The target is the C-terminal domain of a clostridial protein related to Spo0A, the regulator that initiates sporulation.

Target sequence: MNIVDRIYDALKTLGIRRTYKGYYYVADAVYLVMSDASMLLYISKDLYPKVARMHDTSINCVERNIRTIVSSCWQSEYVKNLELMAGIPLYRKPTSGEFIDILSSYLLVKRA

The binder is a helical miniprotein of 66 residues.

Starting sequence: SKELEELLIKYGRFFLRYFLAFIKKEGFSEEKAIEAILLFLEYRKKAKNREEFKKAFKKAIEEAKQ

In silico complex, binder last:
């Protein structure tokens, strides 16, 4: 199963549906970070601008819609699956960067 | 930290960064933090729900303090 399909499977496990506006934004963000984890240090300068260009949209739109996905997951029954992916209990809602870090780290470890 | 490098390879950067940040807030030395991580990794194997997952974490922290 290729890496893109594994990203979509992980989002499905988190209850994140294709009807979410940010679905493909977060999928591409995770893919980019799996390819270059340093992008987590430059979210505003590199990661989100790149995702925004890929989708012909604004950086603010990318940021807002990913943040909405993180909040939705946190408030859902699927938060337990996010904690399992993270490997540790989450005592507060993760930032969008942390959410992307959780998914990318999980998929890289599982690939090895 | 060779032990931390090996754990990073196996469990990923978020896991270790988040865990160590939490342990640093509690005042643990690096040696105690590693012990707590290893204990948690063992205890979490039996956790079947979120409450047991949290209990495994707390147990590992408490035991590493001693």
């Amino acid at each position: 199963m290729n890496i893109v399909d594994r990203i979509y499977d992980a989002l499905k496990t988190l209850g994140i549906r294709r009807t979410y506006k940010g679905y493909y934004y977060v999928a591409d963000a995770v893919y980019l970070v799996m390819s270059d984890a340093s992008m987590l240090l430059y979210i505003s300068k590199d990661l989100y601008p790149k995702v925004a260009r890929m989708h012909d949209t604004s950086i603010n739109c990318v940021e807002r819609n990913i943040r909405t996905i993180v909040s939705s997951c946190w408030q859902s029954e699927y938060v337990k699956n996010l904690e399992l992916m993270a490997g540790i209990p989450l005592y507060r809602k993760p930032t969008s960067g942390e959410f992307i870090d959780i998914l990318s780290s999980y998929l890289l470890v599982k690939r090895a | 930290s060779k032990e931390l490098e090996e754990l990073l390879i196996k469990y990923g950067r978020f896991f270790l960064r988040y865990f160590l940040a939490f342990i640093k807030k509690e005042g643990f030395s690096e040696e105690k933090a590693i012990e707590a991580i290893l204990l948690f990794l063992e205890y979490r194997k039996k956790a079947k729900n979120r409450e047991e997952f949290k209990k495994a974490f707390k147990k590992a922290i408490e035991e590493a303090k001693q």

The site lies around the target's loop from Gly87 to Tyr91 and the helices on either side. All structures and binding outcomes here are predictions from modeled interfaces, not measurements. Each step is compared with the parent sequence, the best design up to that point.

The starting binder has no reliable docked position, so its residues have no assignable contacts. What does Lys54Arg, in its fourth helix, do? Predicted binding is about the same, and the parent sequence stays. Exchanging one positive side chain for another leaves the placement uncertain.

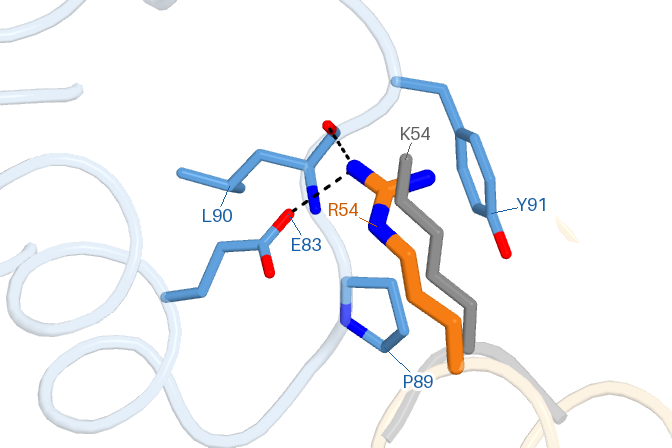
Lys54Arg near target Glu83, Pro89, Leu90 and Tyr91, with the old side chain gray, the new one orange and target residues blue. Each close-up shows one of several predicted models, with close polar atoms joined by dashes; the text goes by what most predictions agree on, which may be fewer bonds.

What about Phe22Gln in the second helix together with Phe53Leu in the fourth, again with no known contacts to lose? The pair is expected to enhance affinity and is carried forward. The binder now docks, with Leu53 against target Ile88 and Pro89, and Gln22 grazing Tyr91. Less bulk may let the helices settle against the loop, though neither mutation can be credited alone.

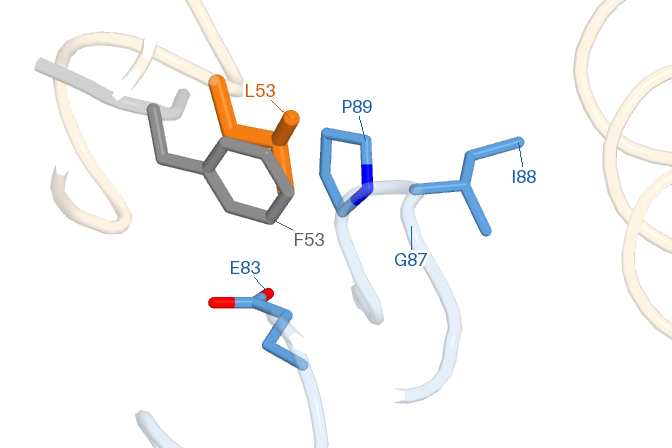
Phe53Leu beside target Glu83, Gly87, Ile88 and Pro89.

Binder Phe15, in the second helix, rests on target Ile88. How does Phe15Arg fare? It is strongly disfavored by the calculation and is dropped. The model no longer places the binder reliably, probably because a charged group is a poor partner for isoleucine's hydrocarbon side chain.

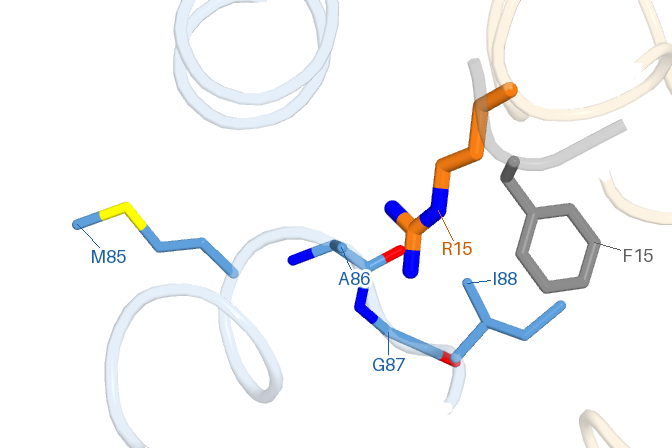
Phe15Arg, laid onto the earlier pose, near target Met85 through Ile88.

Its neighbor Phe14 lies against target Ala86, Leu90, Glu98, Asp101 and Ile102. What follows from Phe14Lys? Predicted binding is much weaker, so Phe14 stays. No dependable complex emerges. Despite the nearby acids, this spot seems to need nonpolar packing more than a positive charge.

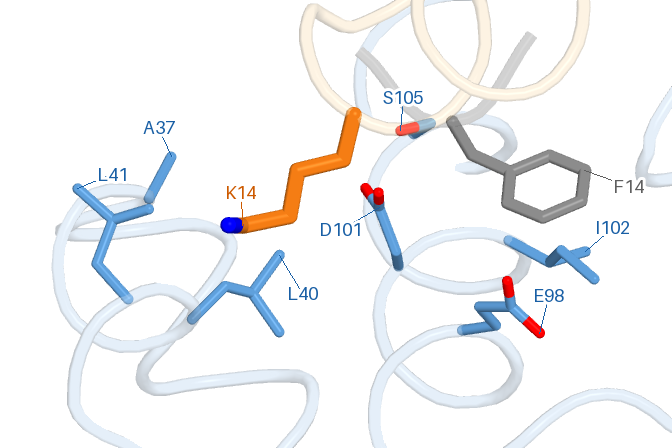
Phe14Lys, laid onto the earlier pose, near target Leu40, Leu41, Glu98, Asp101 and Ile102.

How does Phe14Trp do against those same target residues? It comes out far behind in the prediction and is discarded, with the docking again uncertain. Tryptophan is aromatic but larger, so the two substitutions suggest that size matters here as well as chemistry.

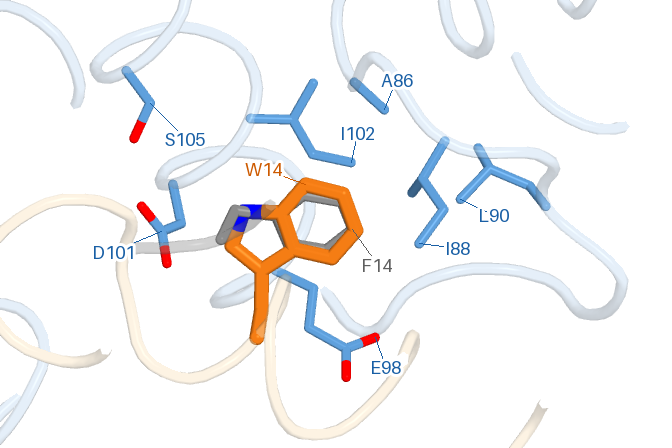
Phe14Trp among target Ala86, Ile88, Leu90, Glu98, Asp101 and Ile102.

In the current parent sequence, Lys54 lies along target Pro89 and Tyr91. What does Lys54Arg do here? It is computed to be favorable and is kept. Arg54 retains that packing, forms a salt bridge with Glu83 and hydrogen-bonds to the backbone of Leu90, while binder Leu53 also reaches Glu83. Arginine's broad guanidinium group can serve several partners at once, which apparently helps only after the binder has a settled position.

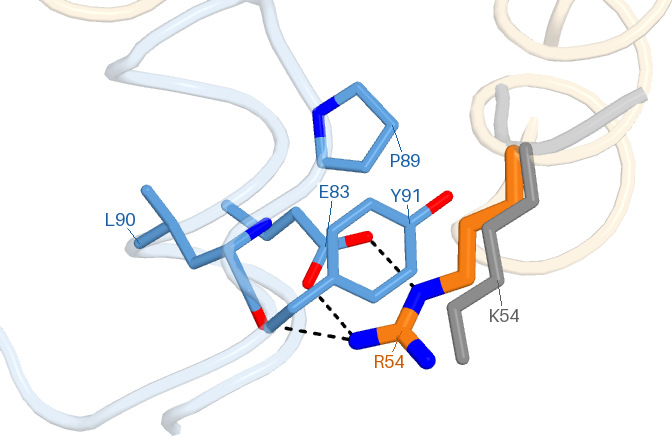
Lys54Arg with target Glu83, Pro89, Leu90 and Tyr91.

Binder Phe15 contacts target Ile88, and Phe57, in the fourth helix, covers Ile88, Pro89 and Tyr91. What happens when Phe15Arg is combined with Phe57Trp? The pair is expected to reduce affinity and is set aside. Arg15 hydrogen-bonds with Ala86 and Asp101 through backbone atoms and touches Ile102, but both new residues lose Ile88. Binder Phe14 also trades Leu90 and Ile102 for Leu40. The added polar contacts seem not to repay the disturbed packing.

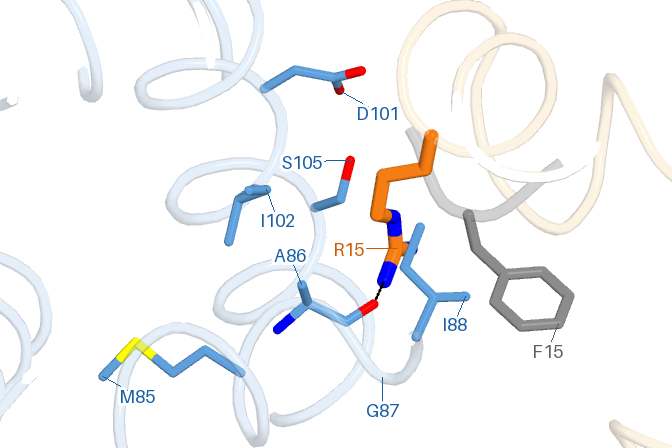
Phe15Arg near target Ala86, Ile88, Asp101 and Ile102.

Binder Arg44, in the third helix, hydrogen-bonds to the backbone of target Gly87, while Asn49, in a loop, brushes Leu84. What comes of Arg44Lys with Asn49Thr? The calculation is essentially indifferent, and neither is adopted at this step. Both contacts persist, so lysine can evidently donate the same bond. Elsewhere, Phe14 gains a backbone hydrogen bond to Asp101 and Gln22 settles on Tyr91, without net benefit.

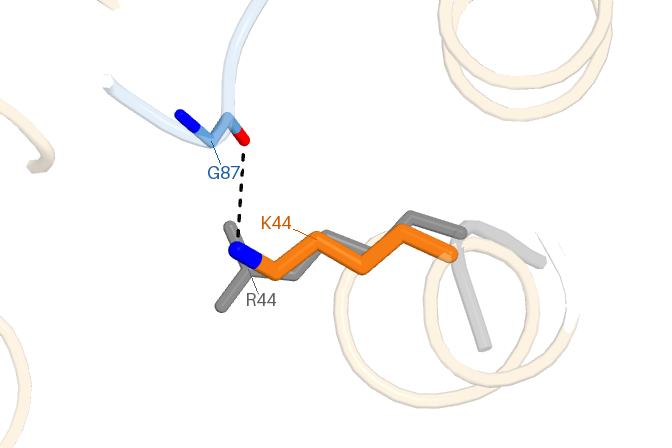
Arg44Lys beside target Gly87.

Arg13, in the binder's second helix, only skims target Leu40, Asp101 and Ser105. Does Arg13Leu matter? Predicted binding hardly moves, and the parent sequence stands. Leu13 just grazes Asp101, suggesting a peripheral position where charge counts for little.

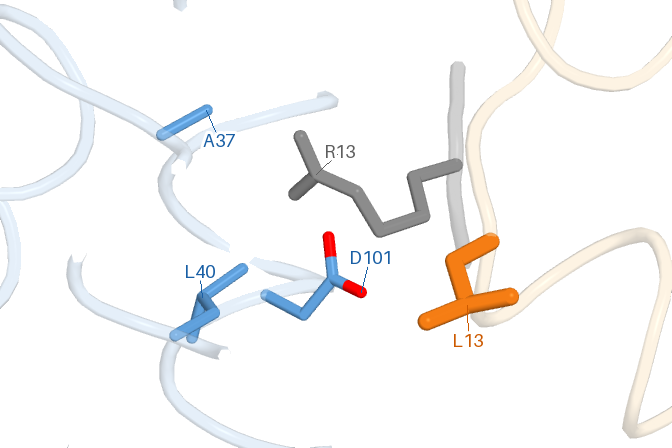
Arg13Leu near target Ala37, Leu40 and Asp101.

Binder Leu53 now sits against target Glu83, Gly87, Ile88 and Pro89. How does its isomer compare, in Leu53Ile? The mutation is computed to be highly unfavorable and is rejected. Ile53 retains only Ile88 and Pro89. Binder Phe19 and Phe57 lose Ile88, and Phe40 loses Pro89, although Arg17 gains a salt bridge to Asp101. Branching closer to the backbone may shift the helix and loosen the whole hydrophobic cluster.

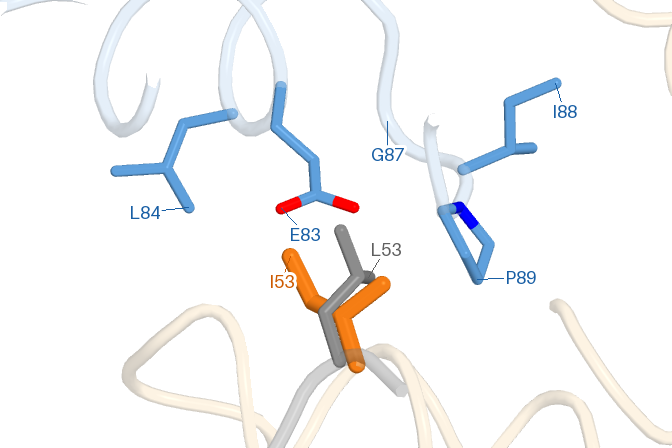
Leu53Ile with target Glu83, Leu84, Gly87, Ile88 and Pro89.

What if Arg44Asp and Leu53Met alter the bond to target Gly87 and the packing on Glu83 and the loop together? Predicted binding is far weaker, and both are dropped. The binder has no trustworthy placement. Aspartate cannot donate a hydrogen bond to a backbone carbonyl, and methionine differs from leucine in shape, so either could be responsible.

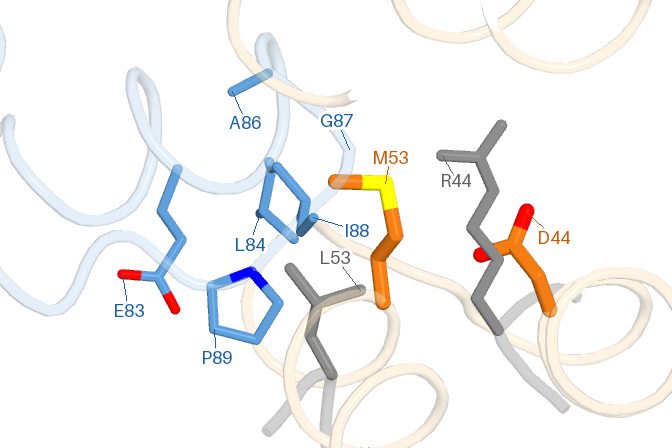
Leu53Met and Arg44Asp, laid onto the earlier pose, near target Glu83, Leu84, Gly87, Ile88 and Pro89.

Binder Phe15 touches target Ile88, and Phe40, in the third helix, spans Gly87, Ile88 and Pro89. Where do Phe15Tyr and Phe40Gly lead? They come out behind in the prediction and are not retained. Tyr15 keeps Ile88 and adds backbone-mediated bonds with Ala86 and Asp101, but Gly40 makes no lasting contact. Binder Phe14 slips off Leu90 and Ile102, and Tyr18 off Ile88. Removing the ring at position 40 is a plausible cause, though tyrosine may contribute.

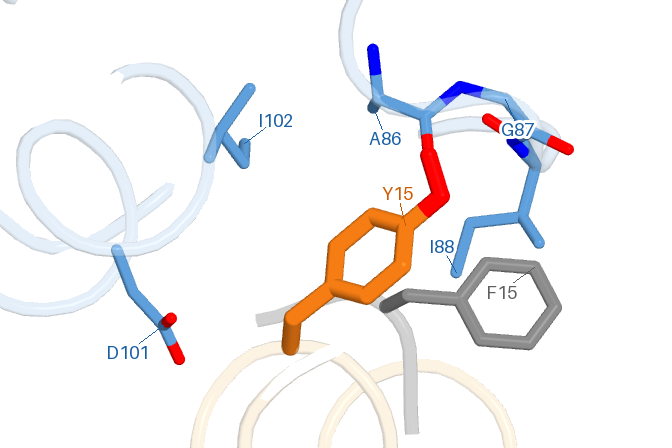
Phe15Tyr near target Ala86, Gly87, Ile88, Asp101 and Ile102, with the old binder laid onto the new pose.

What does Asn49Thr do alone, at the binder's light contact with target Leu84? It is favored by the calculation and joins the parent sequence. Thr49 touches Leu84 just as lightly, and Gln22 rests on Tyr91, as it did in the paired step. These contacts do not explain the gain. The comparison hints that Arg44Lys offset it earlier.

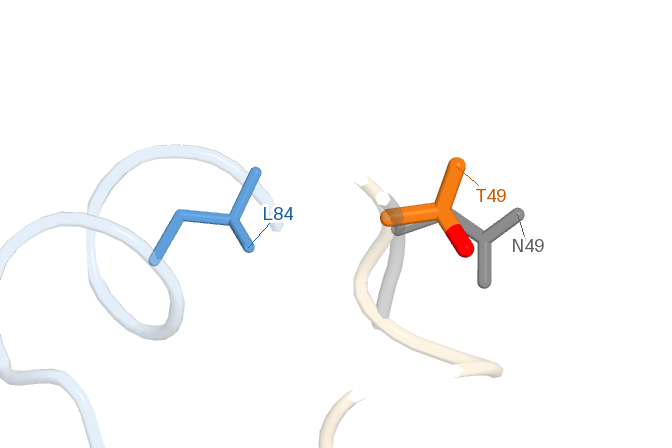
Asn49Thr beside target Leu84.

Binder Arg54 pairs with target Glu83, bonds to the Leu90 backbone and lies on Pro89 and Tyr91. What is the effect of Arg54Glu? It is expected to reduce affinity, so arginine remains. Glu54 loses both polar interactions and only brushes Pro89 and Tyr91, while Leu53 leaves Glu83. Repulsion between the glutamates probably adds to the cost.

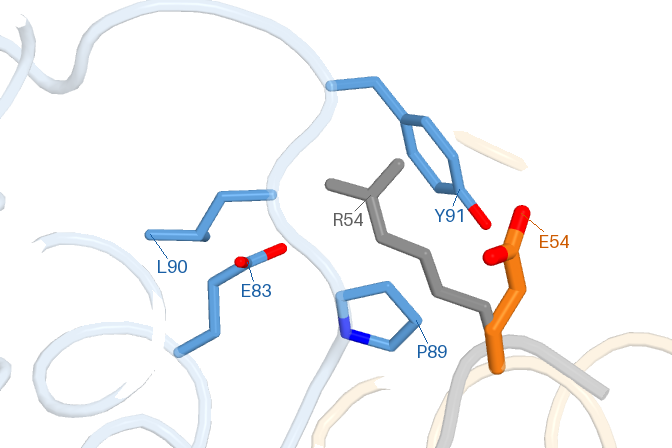
Arg54Glu facing target Glu83, Pro89, Leu90 and Tyr91.

Binder Phe57 still covers target Ile88, Pro89 and Tyr91. How does Phe57Trp fare by itself? It is disfavored by the calculation and left out. Trp57 touches the same residues, but Phe14 loses Ile88 and Glu98, and Gln22 loses Tyr91. The larger ring may nudge the second helix away.

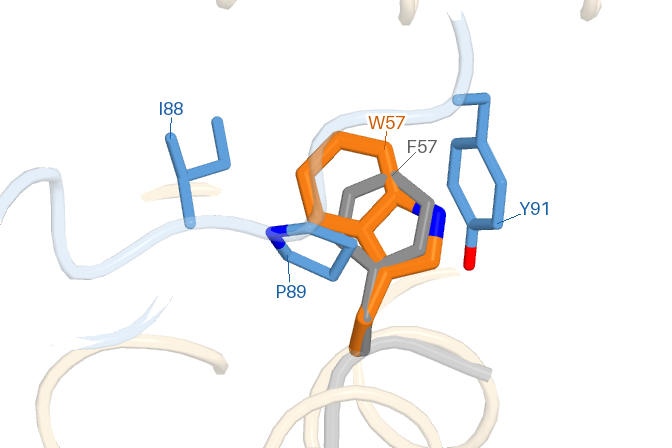
Phe57Trp over target Ile88, Pro89 and Tyr91.

Tyr18, in the binder's second helix, lies against target Ile88 and Leu90 and hydrogen-bonds to the Tyr91 backbone. What does Tyr18Ser bring? Predicted binding is stronger, and the mutation is kept. Ser18 touches only Ile88, and Phe14 loses that residue, but Gln22 now bonds to the Pro89 backbone and Leu53 reaches Leu84. A small side chain probably lets the binder seat more closely around the loop.

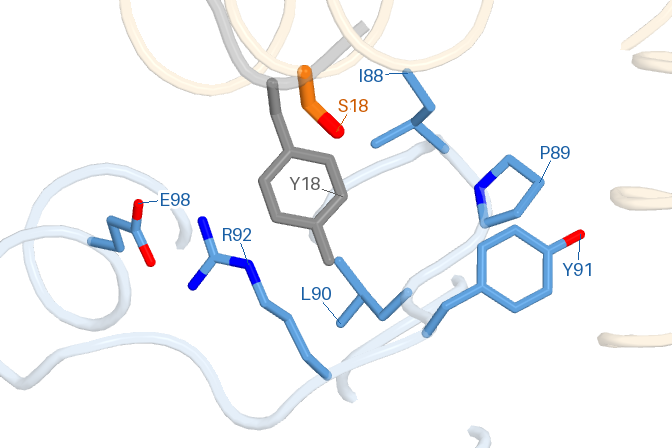
Tyr18Ser near target Ile88 through Arg92 and Glu98.

This design is the best of the run, with a confidently modeled interface and much stronger predicted binding than the start. It carries Tyr18Ser, Phe22Gln, Asn49Thr, Phe53Leu and Lys54Arg.

Final sequence: SKELEELLIKYGRFFLRSFLAQIKKEGFSEEKAIEAILLFLEYRKKAKTREELRKAFKKAIEEAKQ

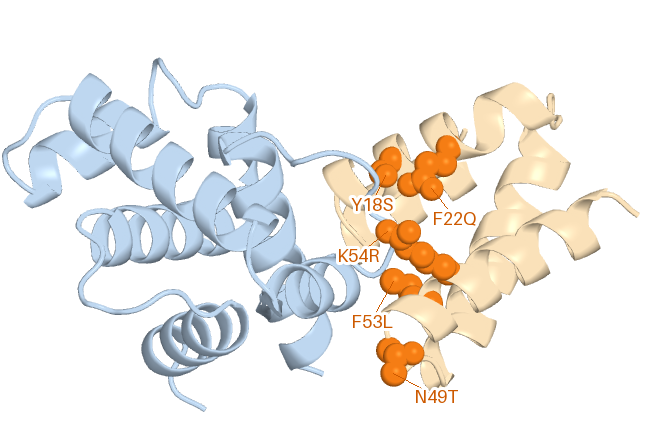
The final complex, with the target pale blue, the binder pale orange and side chains that differ from the start as orange spheres.

The predictions favor a binder that surrounds target Ile88 and Pro89 with closely fitted nonpolar side chains: phenylalanines at 15, 19, 40 and 57, and leucine at 53. Binder Phe14 covers the adjoining patch at Leu90 and Ile102. A small residue at 18 appears to make room for Gln22 to reach the loop backbone.

Around this core, the models favor arginine at 54 for target Glu83 and the Leu90 backbone, a hydrogen-bond donor at 44 for Gly87, and threonine at 49. Binder Arg50 also pairs with Glu83, though it is never varied, while position 13 seems tolerant. The calculations argue against positive charge at 14 or 15, tryptophan at 14 or 57, isoleucine at 53 and an acid at 54. Aspartate at 44 and glycine at 40 are also suspect, but each is tested only alongside another mutation.